# Fitting a minibinder to an Enterococcus toxin

Let us begin with a lysine. It stood on a helix in the middle of our site, offering a binder both a charged tip and a long, oily stem. It belonged to our target, a RelE/StbE family addiction module toxin from Enterococcus.

Here was the target: MLNYRTTKRFDKDVKKLIKQGKPLEKLQTAMDLLINEEELGQEYKLHPLEPKNQIPKRWDMHIGGQSSDWVVIFYYEFEKNTIIFERTGSHSELFK

And here was the starting minibinder, 64 residues long: MPSESEKERLAELARALAEAYAEFEGDGPSQVTIDPERLTATIDGEEYTAEEVEYLYDFFNRYR

A model of the two together, with the target as the first chain:
């Protein structure tokens, strides 16, 4: 089990998701899988975020199903055994 | 019309959210205003119903 944090931007993103009517249960499920280091199903399409040479390295995980644009962006602080949730929301909105 | 217990619950949750935001990022508290007649809270310029505030509180309390 990892230690975990959310950024202020992630917390603001979550407020926006509520106004958009997004089911936060899906977000909770995905976060819990990552925190507990459990196997992710292929539907999450976990992959490194471009550009891949960012410091720290960012990861992109799709939630909400195969055709969903809803993502979670996160990174690790391995020296502290910690996952940091940085952003969540529509991919097109996050990367305007 | 909202009951006194509903108004008190909303105020409690809105204050807890404001403290969570301030503590985590260090930027100072989010601006939170309660409308007890409508049973809503305004957080950083966006209005939320009591149900939405409860949902948001439960989410953040899980990951605090």
């Amino acid at each position: 089990m990892l230690n975990y944090r959310t950024t202020k931007r992630f917390d603001k993103d979550v407020k926006k998701l509520i106004k958009q009517g997004k089911p936060l249960e899906k977000l909770q499920t995905a976060m819990d899988l990552l925190i507990n280091e459990e196997e992710l199903g292929q539907e999450y399409k976990l992959h490194p975020l471009e550009p891949k040479n960012q410091i720290p390295k960012r990861w992109d995980m799709h939630i909400g199903g195969q055709s969903s644009d809803w993502v979670v962006i996160f990174y690790y602080e391995f020296e502290k055994n910690t996952i940091i949730f940085e952003r969540t929301g529509s991919h097109s909105e996050l990367f305007k | 019309m909202p009951s006194e217990s509903e108004k008190e619950r909303l105020a409690e949750l809105a204050r807890a959210l404001a403290e969570a935001y301030a503590e985590f990022e260090g930027d100072g508290p989010s601006q939170v205003t309660i409308d007890p007649e409508r049973l809503t809270a305004t957080i950083d310029g966006e209005e939320y119903t009591a149900e939405e505030v409860e949902y948001l509180y439960d989410f953040f309390n899980r990951y605090r």

Every structure and outcome you will meet was a computed view of the interface, and none was measured in a laboratory.

That lysine was target Lys15. Target Asp11, Ile18 and Lys19 lay along the same helix, and Tyr4, Gln28, Met31, Asp32 and Ile35 formed a neighbouring patch. Each round made substitutions in the best binder so far, which I will call the template.

## Round 1

Our first variant was Phe24Tyr/Ile43Thr. Phe24, in the binder's first helix, rested on target Thr6 and Thr7, and Ile43, in its second strand, on target Lys15. The pair was predicted to be neutral, so the template stayed. Tyr24 lay against target Thr7 and Lys8, while Thr43 only grazed Lys15, suggesting some latitude at both positions.

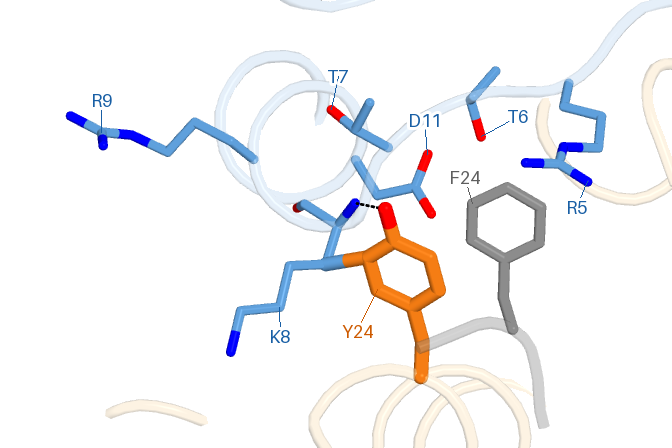
Phe24Tyr, with the old side chain gray, the new one orange, and target residues including Thr6, Thr7 and Lys8 blue. The close-ups each come from a single predicted structure, whose polar contacts are dashed; the description keeps to bonds found in a majority of the models.

## Round 2

Next came Glu25Gly/Glu47Asn/Glu52Pro. Glu25 touched target Thr7 and hydrogen-bonded to the Lys8 backbone, Glu47's backbone bonded to target Lys19, and Glu52 met target Ile18 and paired with Lys19. The set was expected to reduce affinity. No reliable pose emerged, so contacts could not explain why, though proline may have disturbed the binder's second helix.

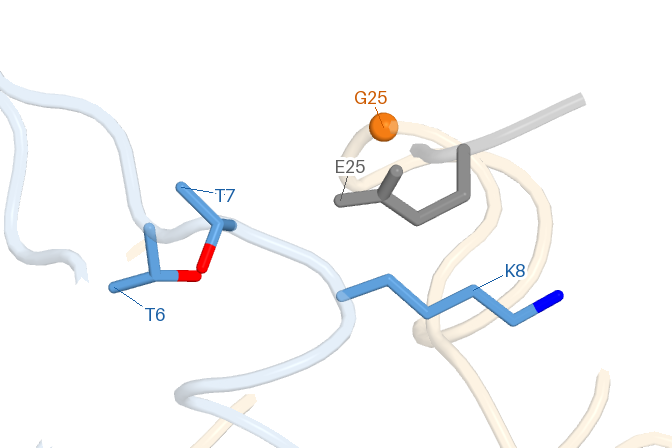
Glu25Gly near target Thr6, Thr7 and Lys8, with the variant overlaid on the template's pose.

## Round 3

Phe24Gly/Tyr63Leu replaced two rings. Phe24 lay on target Thr6 and Thr7. Tyr63, ending the second helix, nestled among target Tyr4, Met31 and Ile35, hydrogen-bonding to Asp32 and the Gln28 backbone. This was predicted to be deleterious. The binder could not be placed with confidence, and either lost ring might have mattered.

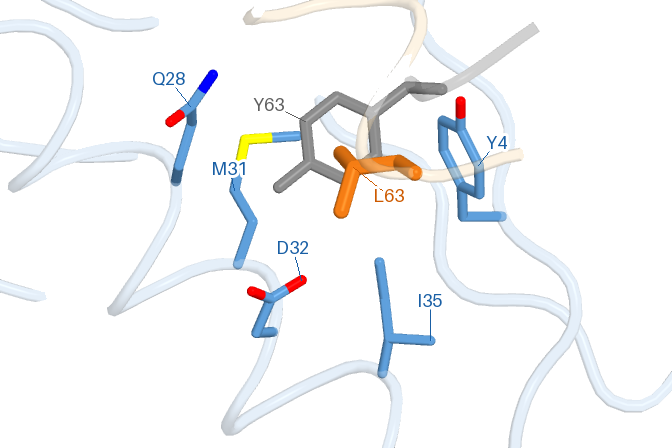
Tyr63Leu beside target Tyr4, Gln28, Met31, Asp32 and Ile35.

## Round 4

Now consider Phe24Arg/Tyr55Gly. Phe24 still touched the target's threonines, while Tyr55, in the second helix, covered target Ile18 and Leu24 and bonded to the latter's backbone. The pair was predicted to be beneficial and became the template.

Arg24 hydrogen-bonded to target Thr6 and formed a salt bridge with Asp11. Gly55 made little contact, but binder Tyr48 gained target Ile18. The new charge pair plausibly outweighed the lost packing, although neither substitution was tried alone.

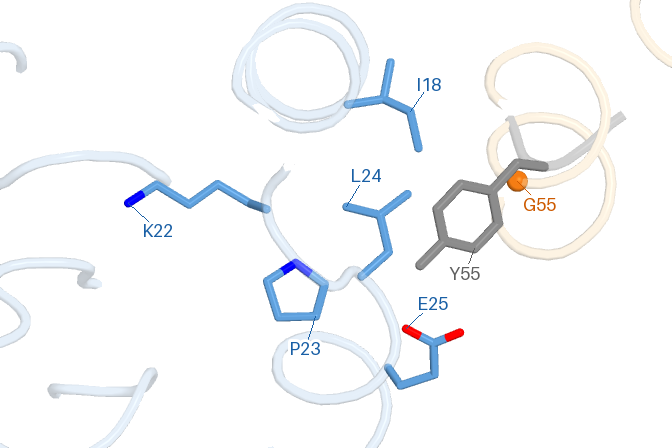
Tyr55Gly beside target Ile18 and Leu24.

## Round 5

In Tyr21Phe/Arg62His, the first-helix tyrosine had only brushed target Asp11 and Lys15, and the second-helix arginine had leaned on target Gln28 and paired with Asp32. Together the substitutions were expected to enhance affinity, and both were kept.

Phe21 settled against target Lys15, and His62 hydrogen-bonded to target Gln28 and Asp32, though binder Asp27 lost a salt bridge to target Lys8. Perhaps the plain ring suited the lysine's stem, and histidine its polar neighbours.

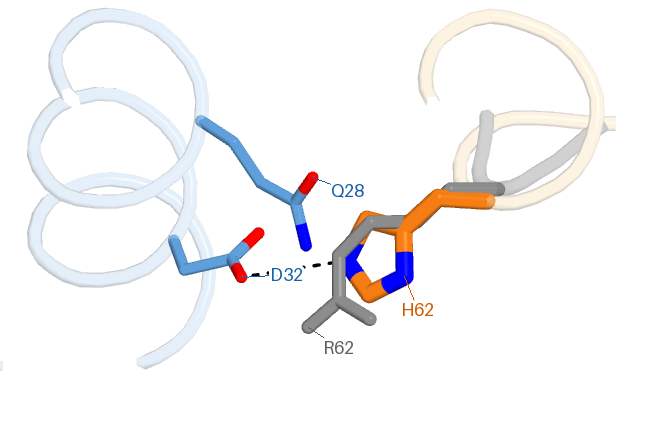
Arg62His beside target Gln28 and Asp32.

## Round 6

Tyr48Asn/Glu52Leu changed third-strand Tyr48, which lay across target Ile18 and Lys19, and Glu52, which met the same pair. It was predicted to be severely damaging. The binder shifted, with Asn48 bonding to target Lys15 and Leu52 touching Lys15, Ile18 and Lys19. Hydrogen bonds to target Thr6 and Lys19 disappeared, so the old residues may have helped to hold the pose.

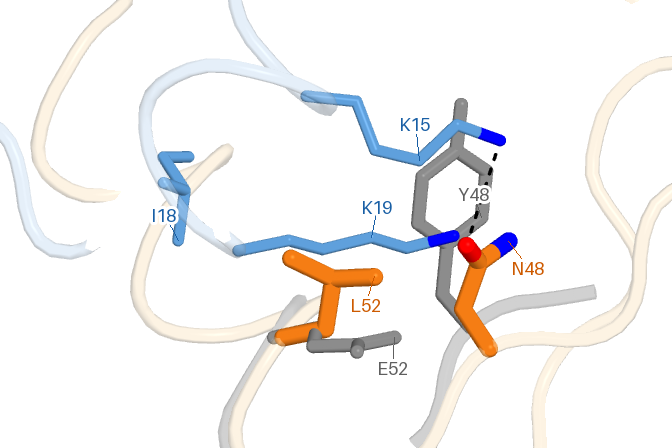
Tyr48Asn/Glu52Leu near target Lys15, Ile18 and Lys19, with the old binder overlaid on the new pose.

## Round 7

What about Asp27Asn/Glu51Asp/Glu52Gln? Loop residue Asp27 and second-helix Glu51 had no lasting contacts, whereas Glu52 touched target Ile18 and paired with Lys19. The trio was predicted to be advantageous and was carried forward. Gln52 kept target Ile18 without the salt bridge, and the other two stayed uninvolved. The contacts did not explain the gain.

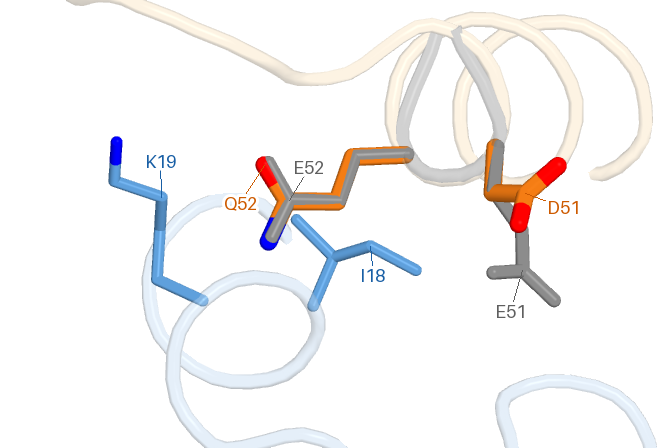
Glu51Asp/Glu52Gln with target Ile18 and Lys19.

## Round 8

Phe21Ser/His62Tyr altered the ring on target Lys15 and the histidine bonded to target Gln28 and Asp32. The variant was expected to reduce affinity. Ser21 scarcely reached the lysine, and Tyr62 touched both of histidine's partners but bonded only to Asp32. Those losses apparently outweighed gains elsewhere, including a salt bridge from binder Glu46 to target Lys19.

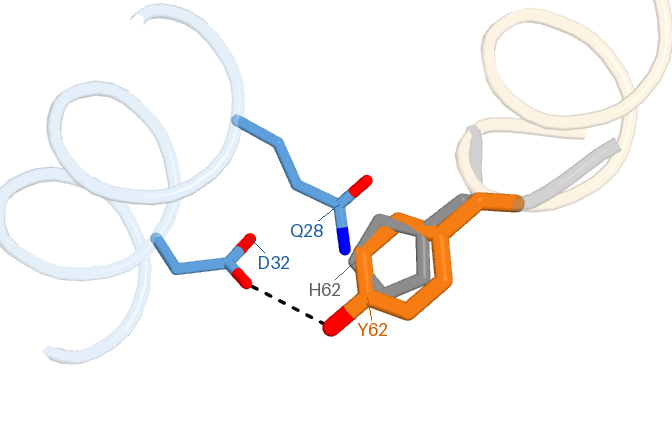
His62Tyr beside target Gln28 and Asp32.

## Round 9

With His62Ile/Tyr63Met we stayed at the helix end, where both old residues bonded to target Gln28 and Asp32, and Tyr63 covered the hydrophobic patch. This was predicted to be strongly deleterious. Both new residues bonded to target Tyr4 through the backbone, and Met63 still touched target Met31. But Ile35 and the earlier hydrogen bonds were lost, suggesting that oily side chains alone were insufficient here.

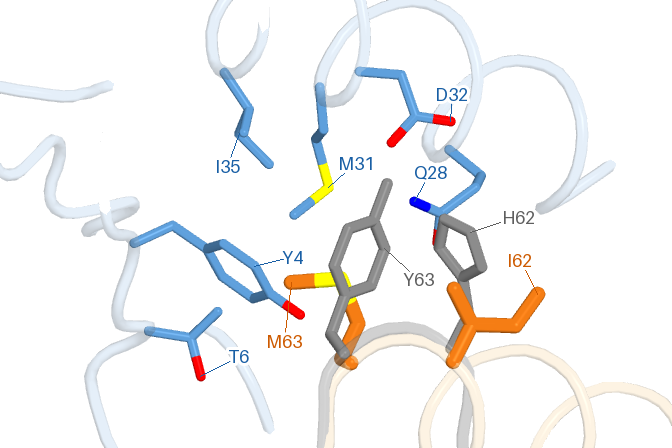
His62Ile/Tyr63Met among target Tyr4, Gln28, Met31, Asp32 and Ile35.

## Round 10

Arg24Asn/Glu25Asp shortened two first-helix residues. Arg24 had engaged target Thr6 and Asp11, while Glu25 by now paired with target Lys15 and made a backbone bond to Lys8. Affinity was expected to be greatly reduced. Asn24 hydrogen-bonded to target Asp11 and Asp25 kept the backbone bond, but both salt bridges vanished. Charge and reach probably mattered.

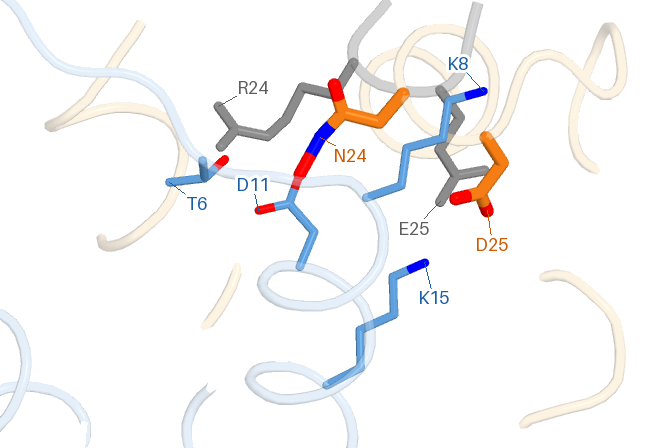
Arg24Asn/Glu25Asp near target Thr6, Lys8, Asp11 and Lys15.

## Round 11

Then came Phe21Arg/Glu47Asp/Tyr48Phe. Phe21 had rested on target Lys15, Glu47's backbone had bonded to target Lys19, and Tyr48 had covered target Ile18 and Lys19. The combination was predicted to be highly damaging.

Arg21 paired with target Asp11, while Asp47 and Phe48 both moved to target Lys15. Binder Glu25 lost its salt bridge and sat near the like charge of target Asp11. The cost may have come from this wider rearrangement.

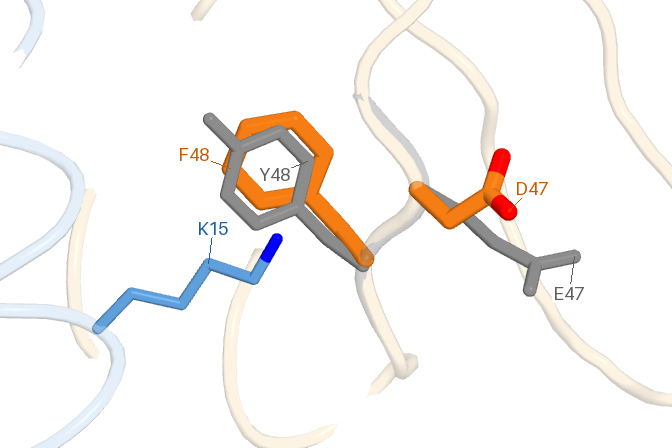
Glu47Asp/Tyr48Phe near target Lys15, with the old binder overlaid on the new pose.

## Round 12

In Ala20Ile/Gly28Glu/Gln52Glu, first-helix Ala20 and loop residue Gly28 had no steady partners, and Gln52 touched target Ile18. The set was predicted to be beneficial and gave us a new template.

Glu52 regained its salt bridge to target Lys19, Glu28 grazed target Lys8, and Ile20 made no lasting contact. Binder Ser30 and Ile43 also engaged target Lys15. Added negative charge may have suited this lysine-rich surface, although round 7 had improved while giving up that same bridge.

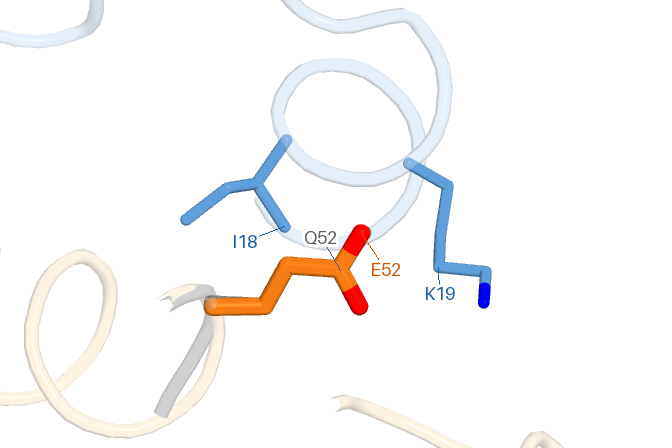
Gln52Glu beside target Ile18 and Lys19.

## Round 13

Phe21Trp/Ser30Tyr/Tyr63Lys changed the ring and the loop serine that met target Lys15, plus the tyrosine on the patch around target Met31. It was expected to reduce affinity sharply. Trp21 kept its contact, but Tyr30 had none, and binder Ile43 and Asp44 lost their hold on target Lys15. Lys63 paired with target Asp32 and touched Tyr4 and Met31, yet missed Gln28 and Ile35. Either region could have been responsible.

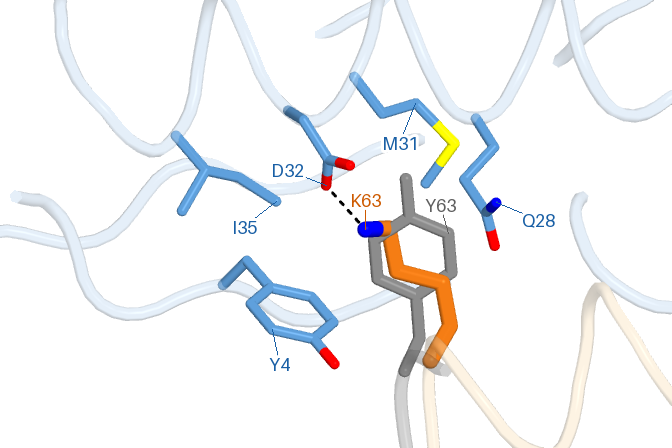
Tyr63Lys among target Tyr4, Gln28, Met31, Asp32 and Ile35.

## Round 14

Take Phe21Leu/Glu52Asp/His62Arg next. Phe21 had touched target Lys15, Glu52 target Ile18 and Lys19, and His62 target Gln28 and Asp32. These substitutions were predicted to be markedly deleterious. There was no dependable pose to inspect. Aspartate may have been too short, but that remained a guess.

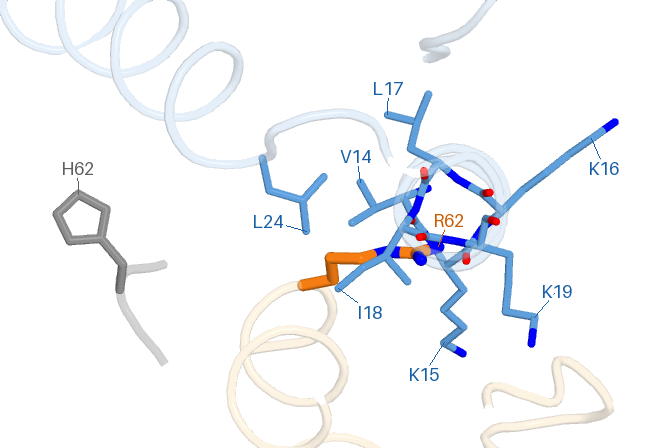
His62Arg, with the variant overlaid on the template's pose and target Val14 through Lys19 and Leu24 drawn.

## Round 15

Arg24Thr/His62Tyr/Tyr63Leu replaced the arginine on target Thr6 and Asp11 and both residues bonded to target Gln28 and Asp32. A large reduction in affinity was expected. Thr24 hardly reached target Asp11, Tyr62 bonded only to target Asp32, and Leu63 retained just target Tyr4. Weakening two regions at once was the likely cause.

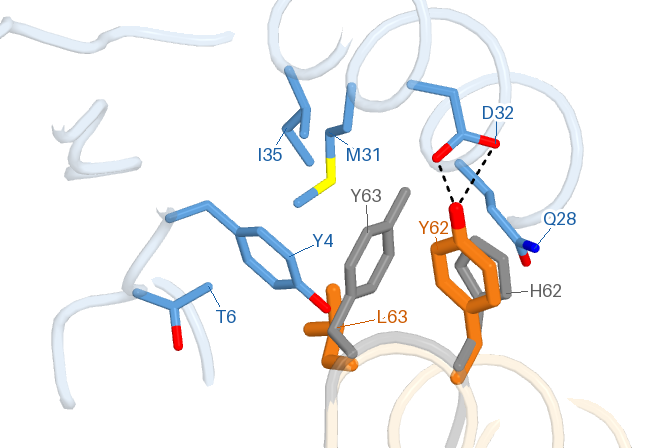
His62Tyr/Tyr63Leu near target Tyr4, Gln28, Met31, Asp32 and Ile35.

## Round 16

Ile43Val/Leu56Met/Phe60Met took us to the centre. Ile43 touched target Lys15, while on the second helix Leu56 met target Lys15 and Ile18, and Phe60 target Asp11 and Val14. The set was predicted to be damaging. All three kept their partners, so contacts offered no explanation. Flexible methionines may simply have fitted less snugly.

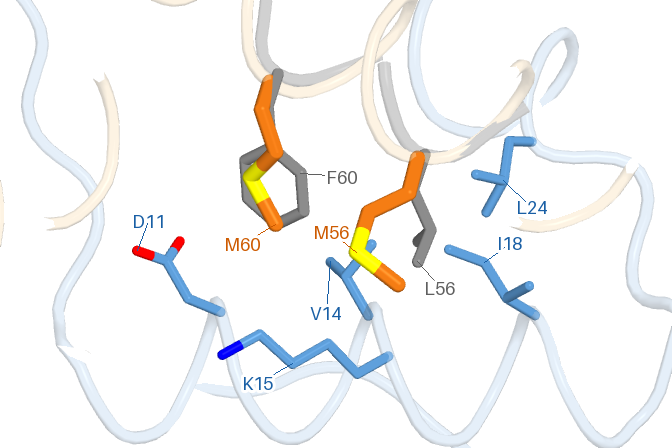
Leu56Met/Phe60Met beside target Asp11, Val14, Lys15 and Ile18.

## Round 17

In Glu28Val/Tyr48Gly/Tyr63Gln, Glu28 had skimmed target Lys8, Tyr48 had covered target Ile18 and Lys19, and Tyr63 had occupied the patch around target Met31. The variant was predicted to be severely deleterious. Val28 and Gly48 made no steady contact, Gln63 kept only target Tyr4 and Asp32, and the binder moved. The two rings had probably helped to seat it.

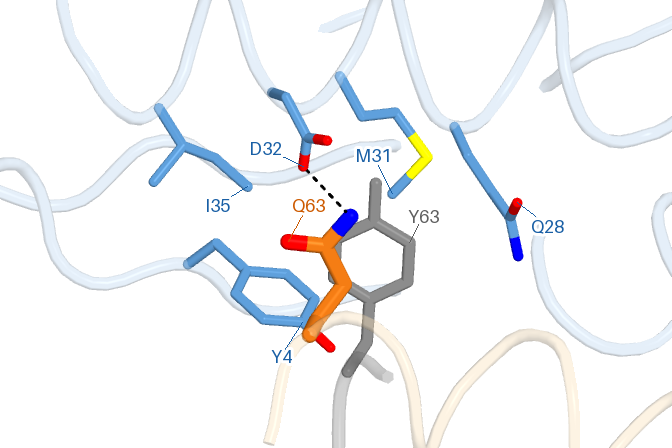
Tyr63Gln among target Tyr4, Gln28, Met31, Asp32 and Ile35.

## Round 18

Ala11Leu/Glu52Asp/His62Arg changed a first-helix alanine with no steady contact, the glutamate on target Ile18 and Lys19, and the histidine on target Gln28 and Asp32. This was expected to reduce affinity greatly, and the pose was uncertain. Round 14 shared Glu52Asp/His62Arg, which cast suspicion on that pair without separating its members.

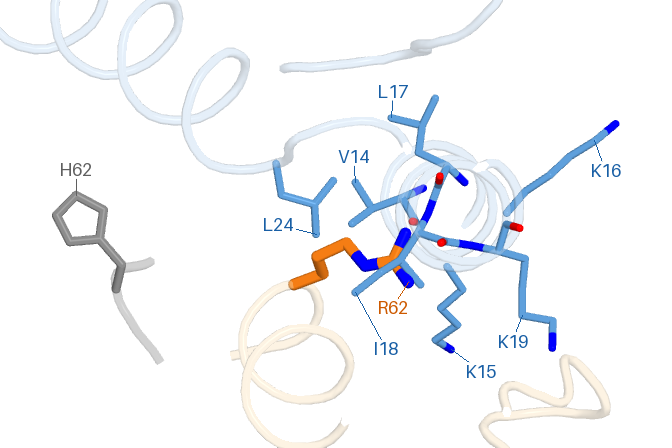
His62Arg, with the variant superposed on the template's pose and target residues including Lys15, Ile18 and Lys19 drawn.

## What this target wanted

The best design overall was the template from round 12: MPSESEKERLAELARALAEIFAEREGNEPSQVTIDPERLTATIDGEEYTADEVEGLYDFFNHYR

It carried Ala20Ile/Tyr21Phe/Phe24Arg/Asp27Asn/Gly28Glu/Glu51Asp/Tyr55Gly/Arg62His, with position 52 back at glutamate. Its interface was modelled with confidence, and the substitutions together were expected to enhance affinity greatly over the start.

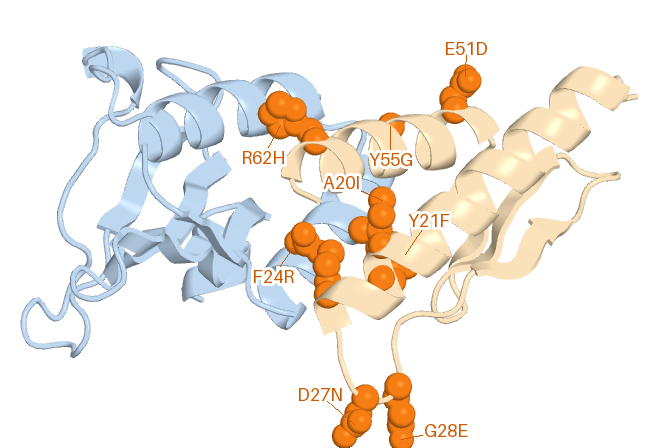
The final complex, with the target pale blue, the binder pale orange, and side chains that differed from the start as orange spheres.

So what did the predictions favor? Since substitutions came in groups, take these lessons as inferences. They favored a hydrophobic face on the binder's second helix, with Leu56 on target Ile18, Phe60 on target Val14, and the never-varied Phe59 against target Phe10, Val14, Leu24, Leu27 and Met31. At that helix's end they favored rings that could hydrogen-bond, His62 and Tyr63, facing target Gln28 and Asp32.

Around target Lys15, they favored nonpolar packing from binder Phe21 and Ile43, with Glu25, Ser30 and Asp44 as polar partners. Target Ile18 and Lys19 were best served by binder Tyr48 and a glutamate or glutamine at 52, and target Thr6 and Asp11 by a long, positive arginine at 24.

As for what to avoid, every variant that replaced binder Tyr48 or Tyr63, shortened Glu25, or put aspartate, leucine or proline at 52 was predicted to fare worse. The predictions favored keeping those rings in place and surrounding them with polar side chains long enough to reach the target's charges.